# Substitutions in a minibinder against a DUF3781 protein

The target was a DUF3781 domain-containing protein from Lactobacillaceae, or possibly a single domain of it.

Target sequence: MPANPELLASIKNQVCYTDLVYQRVNKKLKVDFSRSEIEKLVQDILSDDQTTVEKQGKNYYVSGLAYSTRLTINSFNFRLIAADRL

The starting design, a helical minibinder of 70 residues: MSLFERAMRELERQMEEVVRKNPHTNLAVFYYEIYKERLRRARGMGGKAEEAMREVMRKAREFFRDALAQ

Here is the predicted structure of the unmutated complex.
Amino acid sequence: MPANPELLASIKNQVCYTDLVYQRVNKKLKVDFSRSEIEKLVQDILSDDQTTVEKQGKNYYVSGLAYSTRLTINSFNFRLIAADRL
Amino acid sequence: MSLFERAMRELERQMEEVVRKNPHTNLAVFYYEIYKERLRRARGMGGKAEEAMREVMRKAREFFRDALAQ
Repeated sequence: MPANPELLASIKNQVCYTDLVYQRVNKKLKVDFSRSEIEKLVQDILSDDQTTVEKQGKNYYVSGLAYSTRLTINSFNFRLIAADRL
Repeated sequence: MSLFERAMRELERQMEEVVRKNPHTNLAVFYYEIYKERLRRARGMGGKAEEAMREVMRKAREFFRDALAQ
């Protein structure tokens, strides 16, 4: 997957969260993070030099290799949909 | 040495072990910063501080163990 720093910066500035996604992230990653800790993780992944992004269908798939975490973000409204272990 | 000081040293050792085995990972550093801050908050819980710090360290050991297992 190619690195795309301009796209990652755009996603970083626009990513947003529904109330239910925090519980989903904690469940999928098997962690017990606060909302702000989850948002910090997402921001750190999107800022990391090793992170790549690919658009597939309606979603950006962000591969945060240094965090062993893939983010799924809706490309239309920038809502975080999921976080999964790589 | 206080319980807090022992716990802080243990967190650092656990983070360093994960980084040694996975030198390109930021994940261990992220967890270390999270648990360090949680340990500081637990220390400030007055009469419940010791119990709270021990619980923080129990959870931290689980996460670092899982990180090493990949």

The site on the target included a loop bearing Val31, Asp32 and Phe33, a helix bearing Glu37, Lys40 and Leu41, and another helical stretch around Ala66 and Tyr67. All structures here were predicted, and every binding outcome was computed from them rather than measured.

At the start, binder residues Thr25, Asn26 and Leu27 hydrogen-bonded to the backbone of target Ala66. Further along the binder's second helix, Phe30, Tyr31 and Ile34 gathered around target Phe33, and Arg38 reached target Asp32 and Glu37. From the third helix, Lys59 paired with target Asp32 and Phe63 rested against target Val31.

## The central patch and the helix behind it

F30M + D66R — predicted call: far worse. Binder Phe30, in the second helix, had lain against target Phe33, Lys40 and Leu41, while Asp66, in the third, had no steady partner. The mutant could not be placed reliably on the target. Either the exchange of a ring for a flexible chain or the charge reversal could have been responsible, as could the combination.

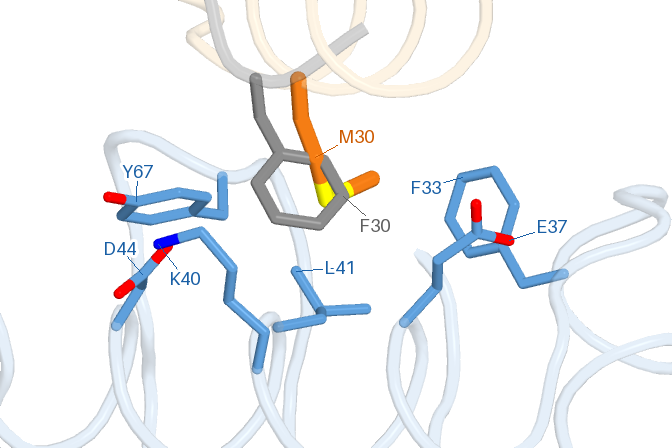
F30M beside target Phe33, Glu37, Lys40 and Leu41, with the old side chain in gray, the new one in orange and target residues in blue. Here and below, any dashes link polar atoms that lie close in one sampled model; only those that persist from model to model count as bonds in the text.

M15F likely favored complex formation, and the mutant became the running best. Neither methionine nor phenylalanine at this first-helix position made steady contact with the target. Elsewhere, binder His24 settled against target Leu65 and Ala66, and Thr25 gained a backbone-to-backbone hydrogen bond with Ala66. The larger ring may have adjusted the binder's internal packing and so repositioned that loop.

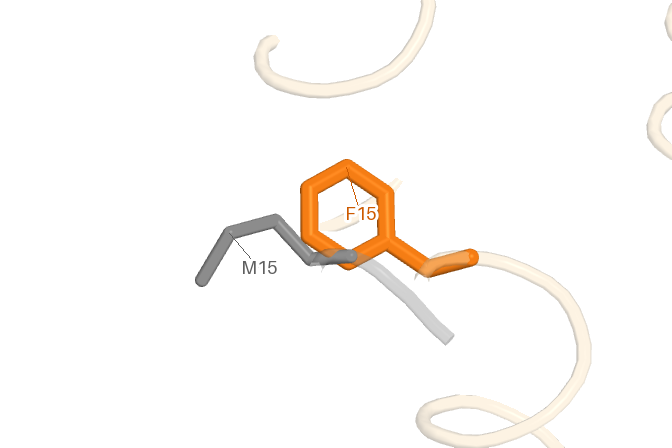
M15F, with no target residue close enough to be drawn.

## Around target Val31 and Asp32

The predicted outcome for R38P + K59D was a large loss of affinity. Binder Arg38 had hydrogen-bonded to the backbone of target Asp32 and formed salt bridges with Asp32 and Glu37, and binder Lys59 had also paired with Asp32. No dependable complex emerged. The substitutions removed two positive charges facing an acidic patch and added a negative one, and proline may also have distorted the second helix.

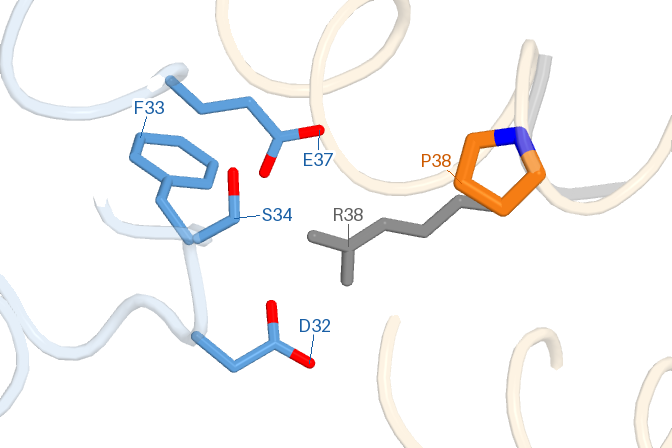
R38P laid onto the earlier design's pose, near target Asp32, Phe33, Ser34 and Glu37.

Grafting Y31R onto the running best greatly loosened its predicted grip on the target. The binder's tyrosine had covered target Val31 and Phe33, whereas arginine reached only Phe33. Binder Phe63 picked up a contact with target Asp32, but Thr25 lost its backbone bond to target Ala66. A flexible, charged side chain was probably a poor replacement for a ring against these nonpolar residues.

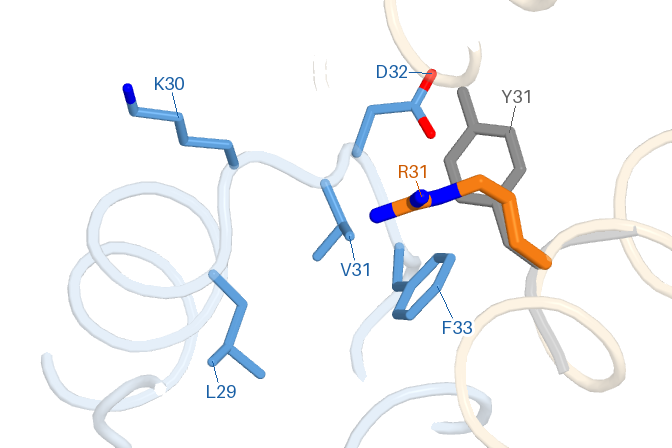
Y31R beside the target stretch from Leu29 to Phe33.

## The second helix and its flanks

N26G + F30M — predicted call: better. At the start of the second helix, glycine kept the backbone hydrogen bond to target Ala66 but gave up the asparagine's packing against Ala66 and Tyr67. Binder Met30 touched the same target residues as the phenylalanine it replaced: Phe33, Glu37, Lys40 and Leu41. The contacts did not explain the gain, though the smaller residue and the more flexible one may together have let the helix seat more comfortably. Both were carried forward, even though F30M had fared badly alongside D66R.

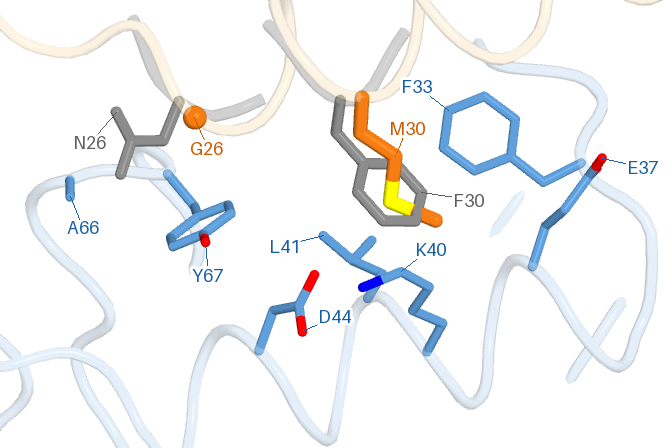
F30M and N26G with target Phe33, Glu37, Lys40, Leu41, Ala66 and Tyr67.

T25G + K59R likely disfavored complex formation, and strongly. Binder Thr25 had tied the loop to target Ala66 through its backbone, and Lys59 had formed a salt bridge with target Asp32. Both interactions remained chemically possible, yet the mutant had no trustworthy binding arrangement. Glycine may have made the loop too mobile, or the broader arginine may have fitted poorly.

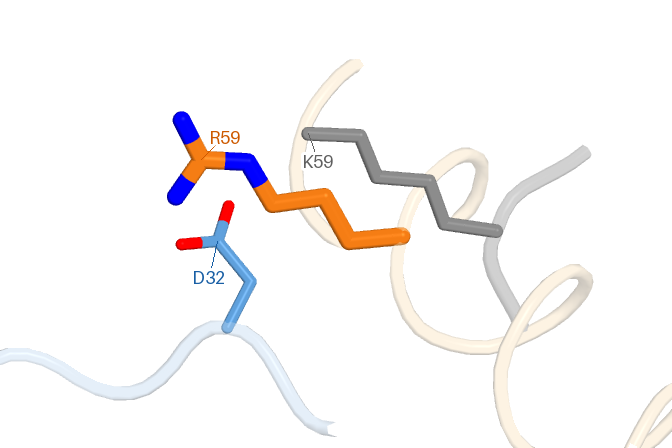
K59R next to target Asp32.

For E16R + E37N, the prediction was a large loss of affinity. The binder's Glu16, in the first helix, and its own Glu37, in the second, had no steady target contacts, so the interface offered no direct reason why the mutant could not be docked with confidence. Removing two acids and adding a base may have upset the charge balance within the binder.

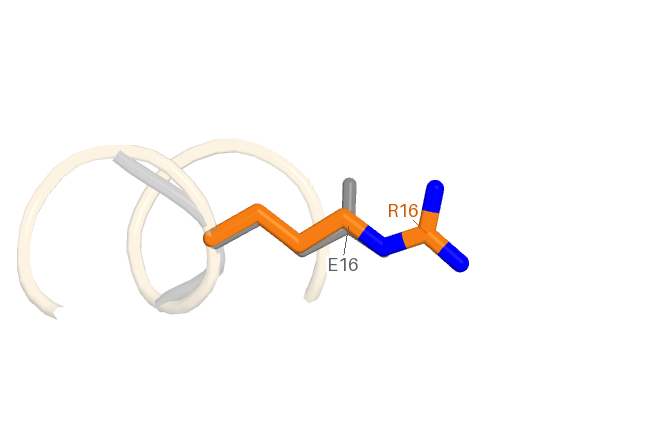
E16R laid onto the earlier design's pose, with no target residue near enough to be drawn.

Grafting K36R onto the running best left its modelled grip about the same. Neither side chain at this second-helix position engaged the target steadily, and the positive charge was conserved, which probably explained the indifference. Lys36 stayed.

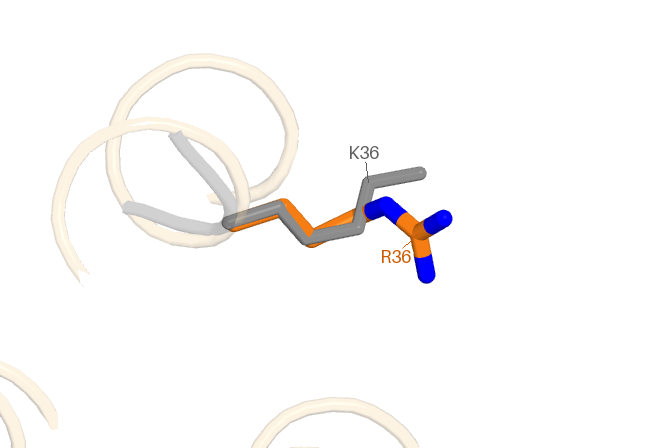
K36R, with no target residue within drawing range.

G26K + Q70G — predicted call: worse. Binder Lys26 kept the backbone bond to target Ala66, added packing against Ala66 and Tyr67, and formed a salt bridge with target Asp48. At the binder's C-terminus, glycine removed Gln70's glancing contact with target Arg85. The added contacts did not bring a better result, perhaps because ordering a long lysine cost more than it returned, although Q70G could also have been responsible.

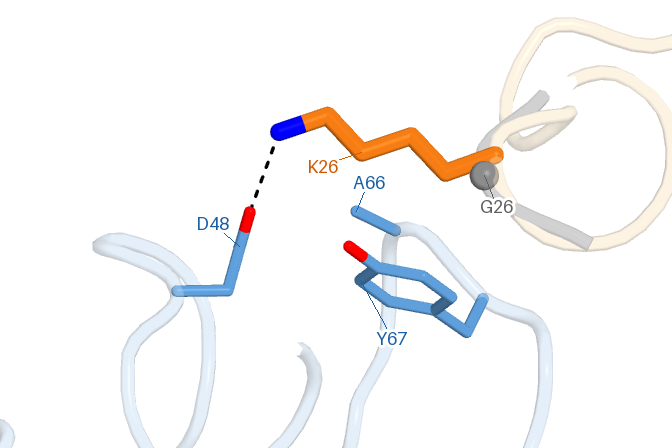
G26K with target Asp48, Ala66 and Tyr67.

M30F likely disfavored complex formation by a wide margin. Binder Met30 had spanned target Phe33, Glu37, Lys40 and Leu41, but the restored phenylalanine reached only Phe33 and Leu41. This reversion isolated the value of methionine in the running best, where a pliable chain may have followed the target helix better. Phenylalanine had reached the whole patch when binder position 26 was asparagine, so the preference probably depended on that neighbour.

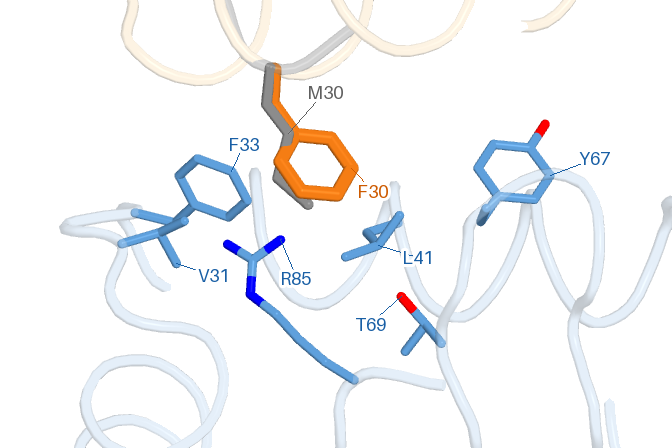
M30F, with the old binder laid onto the new pose, among target Val31, Phe33, Leu41 and Tyr67.

## The binder loop and the rim of the site

H24W + Y31N gave a large predicted loss of affinity. In the binder loop, tryptophan lay against target Leu65 and Ala66 as histidine had. Binder Asn31 kept target Phe33 but lost Val31, and binder Tyr35 lost its hydrogen bond and packing with target Asp32. The contacts pointed toward the small, polar asparagine, echoing Y31R, but did not rule out a cost from tryptophan.

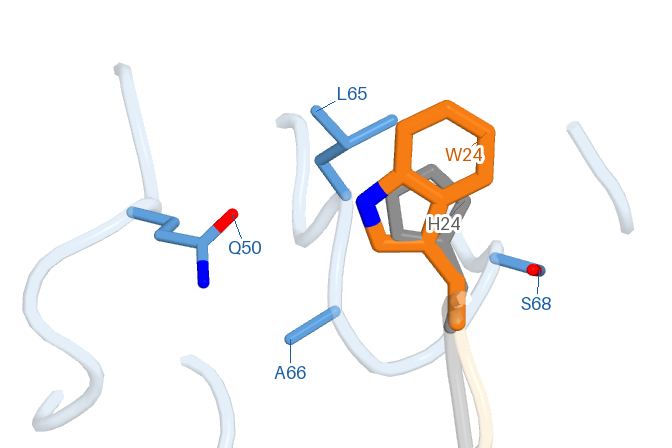
H24W beside target Gln50, Leu65, Ala66 and Ser68.

Grafting H24L + R38Y onto the running best sharply weakened its expected grip, and no credible bound position was found. Binder His24 had rested on target Leu65 and Ala66, while Arg38 had held target Asp32 and Glu37. Neutral tyrosine could not replace those salt bridges, a plausible cause of the loss, though leucine's share remained unknown.

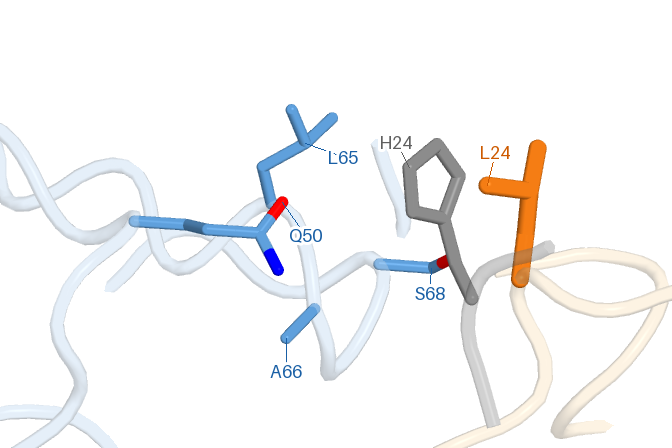
H24L laid onto the earlier design's pose, near target Gln50, Leu65, Ala66 and Ser68.

A28E + D66R — predicted call: better. Binder Ala28, in the second helix, had no steady partner, whereas glutamate formed a salt bridge with target Arg85. Binder Asp66 had only grazed target Lys30, whereas arginine lay along it and hydrogen-bonded to its backbone. Binder His24 also gained a backbone hydrogen bond to target Ser68. Both substitutions were carried forward, and either could have supplied the gain. With F30M and D66R now both in the running best, their earlier poor showing appeared to depend on the surrounding sequence.

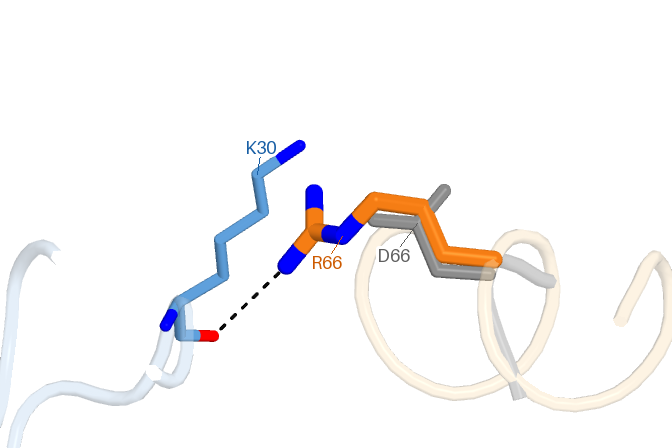
D66R next to target Lys30.

## From target Glu37 across to Ala66

H24E + I34F likely disfavored complex formation severely. Binder His24 had contacted target Leu65, Ala66 and Ser68, and Ile34, midway along the second helix, had fitted against target Phe33 and Glu37. The mutant's placement was too uncertain to give new contacts. A carboxylate may have been unwelcome beside the nonpolar Leu65 and Ala66, and phenylalanine may have crowded the space that isoleucine filled.

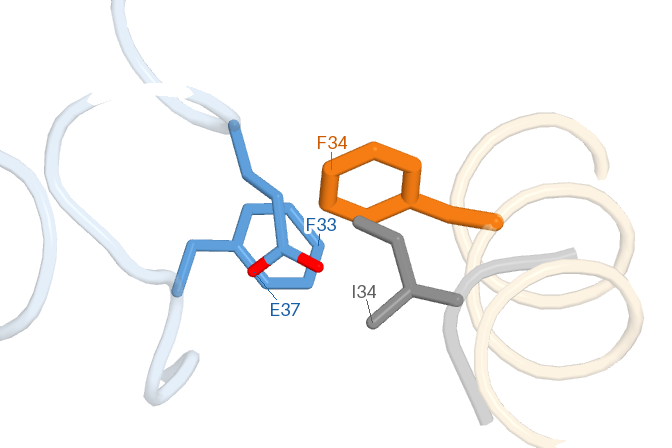
I34F with target Phe33 and Glu37.

The predicted outcome for R38I was a large loss of affinity, with no reliable complex. Isoleucine could offer neither the arginine's salt bridges to target Asp32 and Glu37 nor its side-chain hydrogen bond to the Asp32 backbone. Made alone, this substitution showed that replacing binder Arg38 could be enough for a steep decline, probably because the acidic patch needed a long, positive partner.

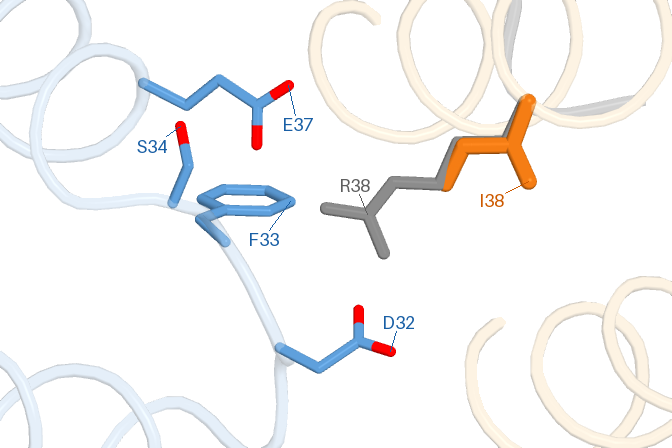
R38I laid onto the earlier design's pose, beside target Asp32, Phe33, Ser34 and Glu37.

Grafting H24E + Y35A onto the running best loosened its computed grip considerably. Binder Glu24 only brushed target Ala66, losing the histidine's contacts with Leu65 and Ser68. In the second helix, Ala35 gave up the tyrosine's hydrogen bond and packing with target Asp32. Binder Thr25 also lost its bond to target Ala66, Met30 left target Glu37, and Tyr31 left target Val31. Weakening both ends of the interface may have unsettled the helix between them.

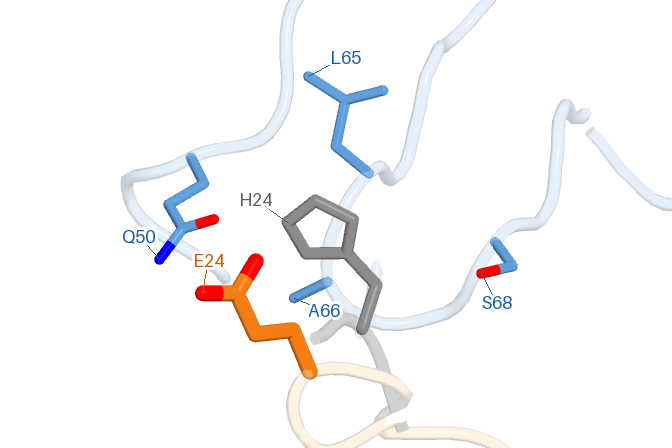
H24E near target Gln50, Leu65, Ala66 and Ser68.

H24S + K59R — predicted call: far worse. Binder Ser24 made only faint contact with target Leu65, Ala66 and Ser68, and Thr25 again lost its backbone bond to Ala66. Binder Arg59 preserved the salt bridge with target Asp32. This suggested that serine was too small to brace the loop, although both mutants containing K59R fared badly and arginine could not be assumed harmless.

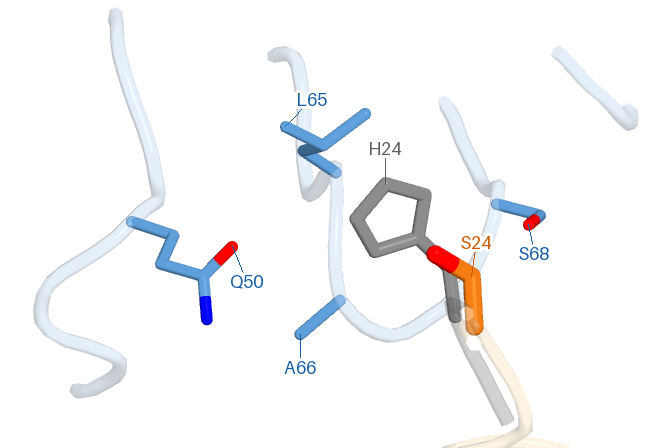
H24S beside target Gln50, Leu65, Ala66 and Ser68.

## The charged partners of the second helix

E28R likely disfavored complex formation to a large degree. Binder Glu28 had paired with target Arg85, and the reversed charge left no convincing bound arrangement. Repulsion between the two arginines, perhaps with crowding, was the natural inference. Alanine had been tolerated here earlier, so the missing salt bridge was probably only part of the cost.

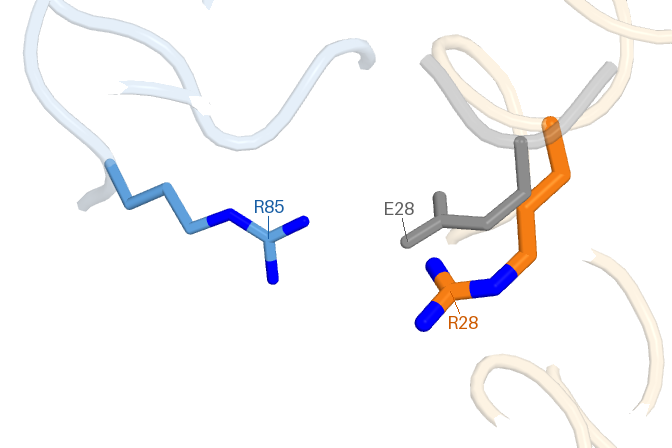
E28R next to target Arg85.

For G26A + R38P, the prediction was a large loss of affinity, and the binder's position on the target was unresolved. Binder Gly26 had bonded through its backbone to target Ala66, which alanine could in principle also do. Proline removed the arginine that held target Asp32 and Glu37 and risked kinking the helix. It was the likelier cause, given R38I, but the added methyl group was never tested alone.

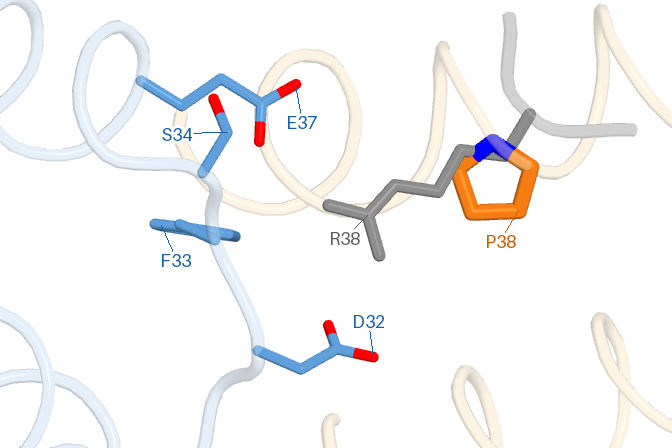
R38P laid onto the earlier design's pose, with target Asp32, Phe33, Ser34 and Glu37.

## The whole interface

The overall best was the A28E + D66R mutant, which carried M15F + N26G + A28E + F30M + D66R relative to the start. It was predicted to bind far better than the starting design, and its interface was modelled with confidence.

Final sequence: MSLFERAMRELERQFEEVVRKNPHTGLEVMYYEIYKERLRRARGMGGKAEEAMREVMRKAREFFRRALAQ

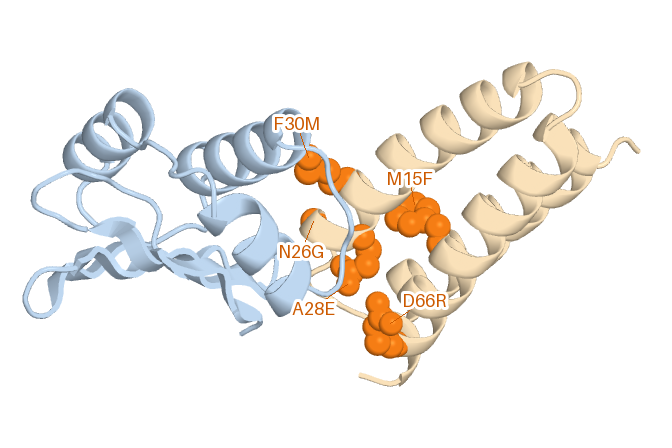
The final complex, with the target in pale blue, the binder in pale orange and the side chains that differ from the start as orange spheres.

The predictions favored a binder whose second helix laid a nonpolar face around target Phe33, with Leu27, a flexible Met30, an aromatic Tyr31 and a compact Ile34, supported by Phe63 against target Val31. Beside that patch, they favored positive charges and hydrogen-bond donors for target Asp32 and Glu37. Binder Arg38 had the clearest support, with Lys59 and Tyr35 also engaging Asp32.

At target Leu65 and Ala66, the favored arrangement combined packing by binder His24 with backbone hydrogen bonds from Thr25 and Gly26, apparently helped indirectly by Phe15. At the rim, it had an acid at binder position 28 facing target Arg85 and an arginine at position 66 reaching the backbone of target Lys30, two gains seen only together.

The predictions argued against removing the positive charge at binder position 38, replacing the ring at 31 with a polar chain, placing arginine at 28, or restoring Phe30 beside Gly26. Every mutant that replaced His24 or put proline in the second helix also fared badly, though each carried a second substitution. Extra contacts alone did not ensure better predicted binding, and the same substitutions could fare differently as the rest of the binder changed.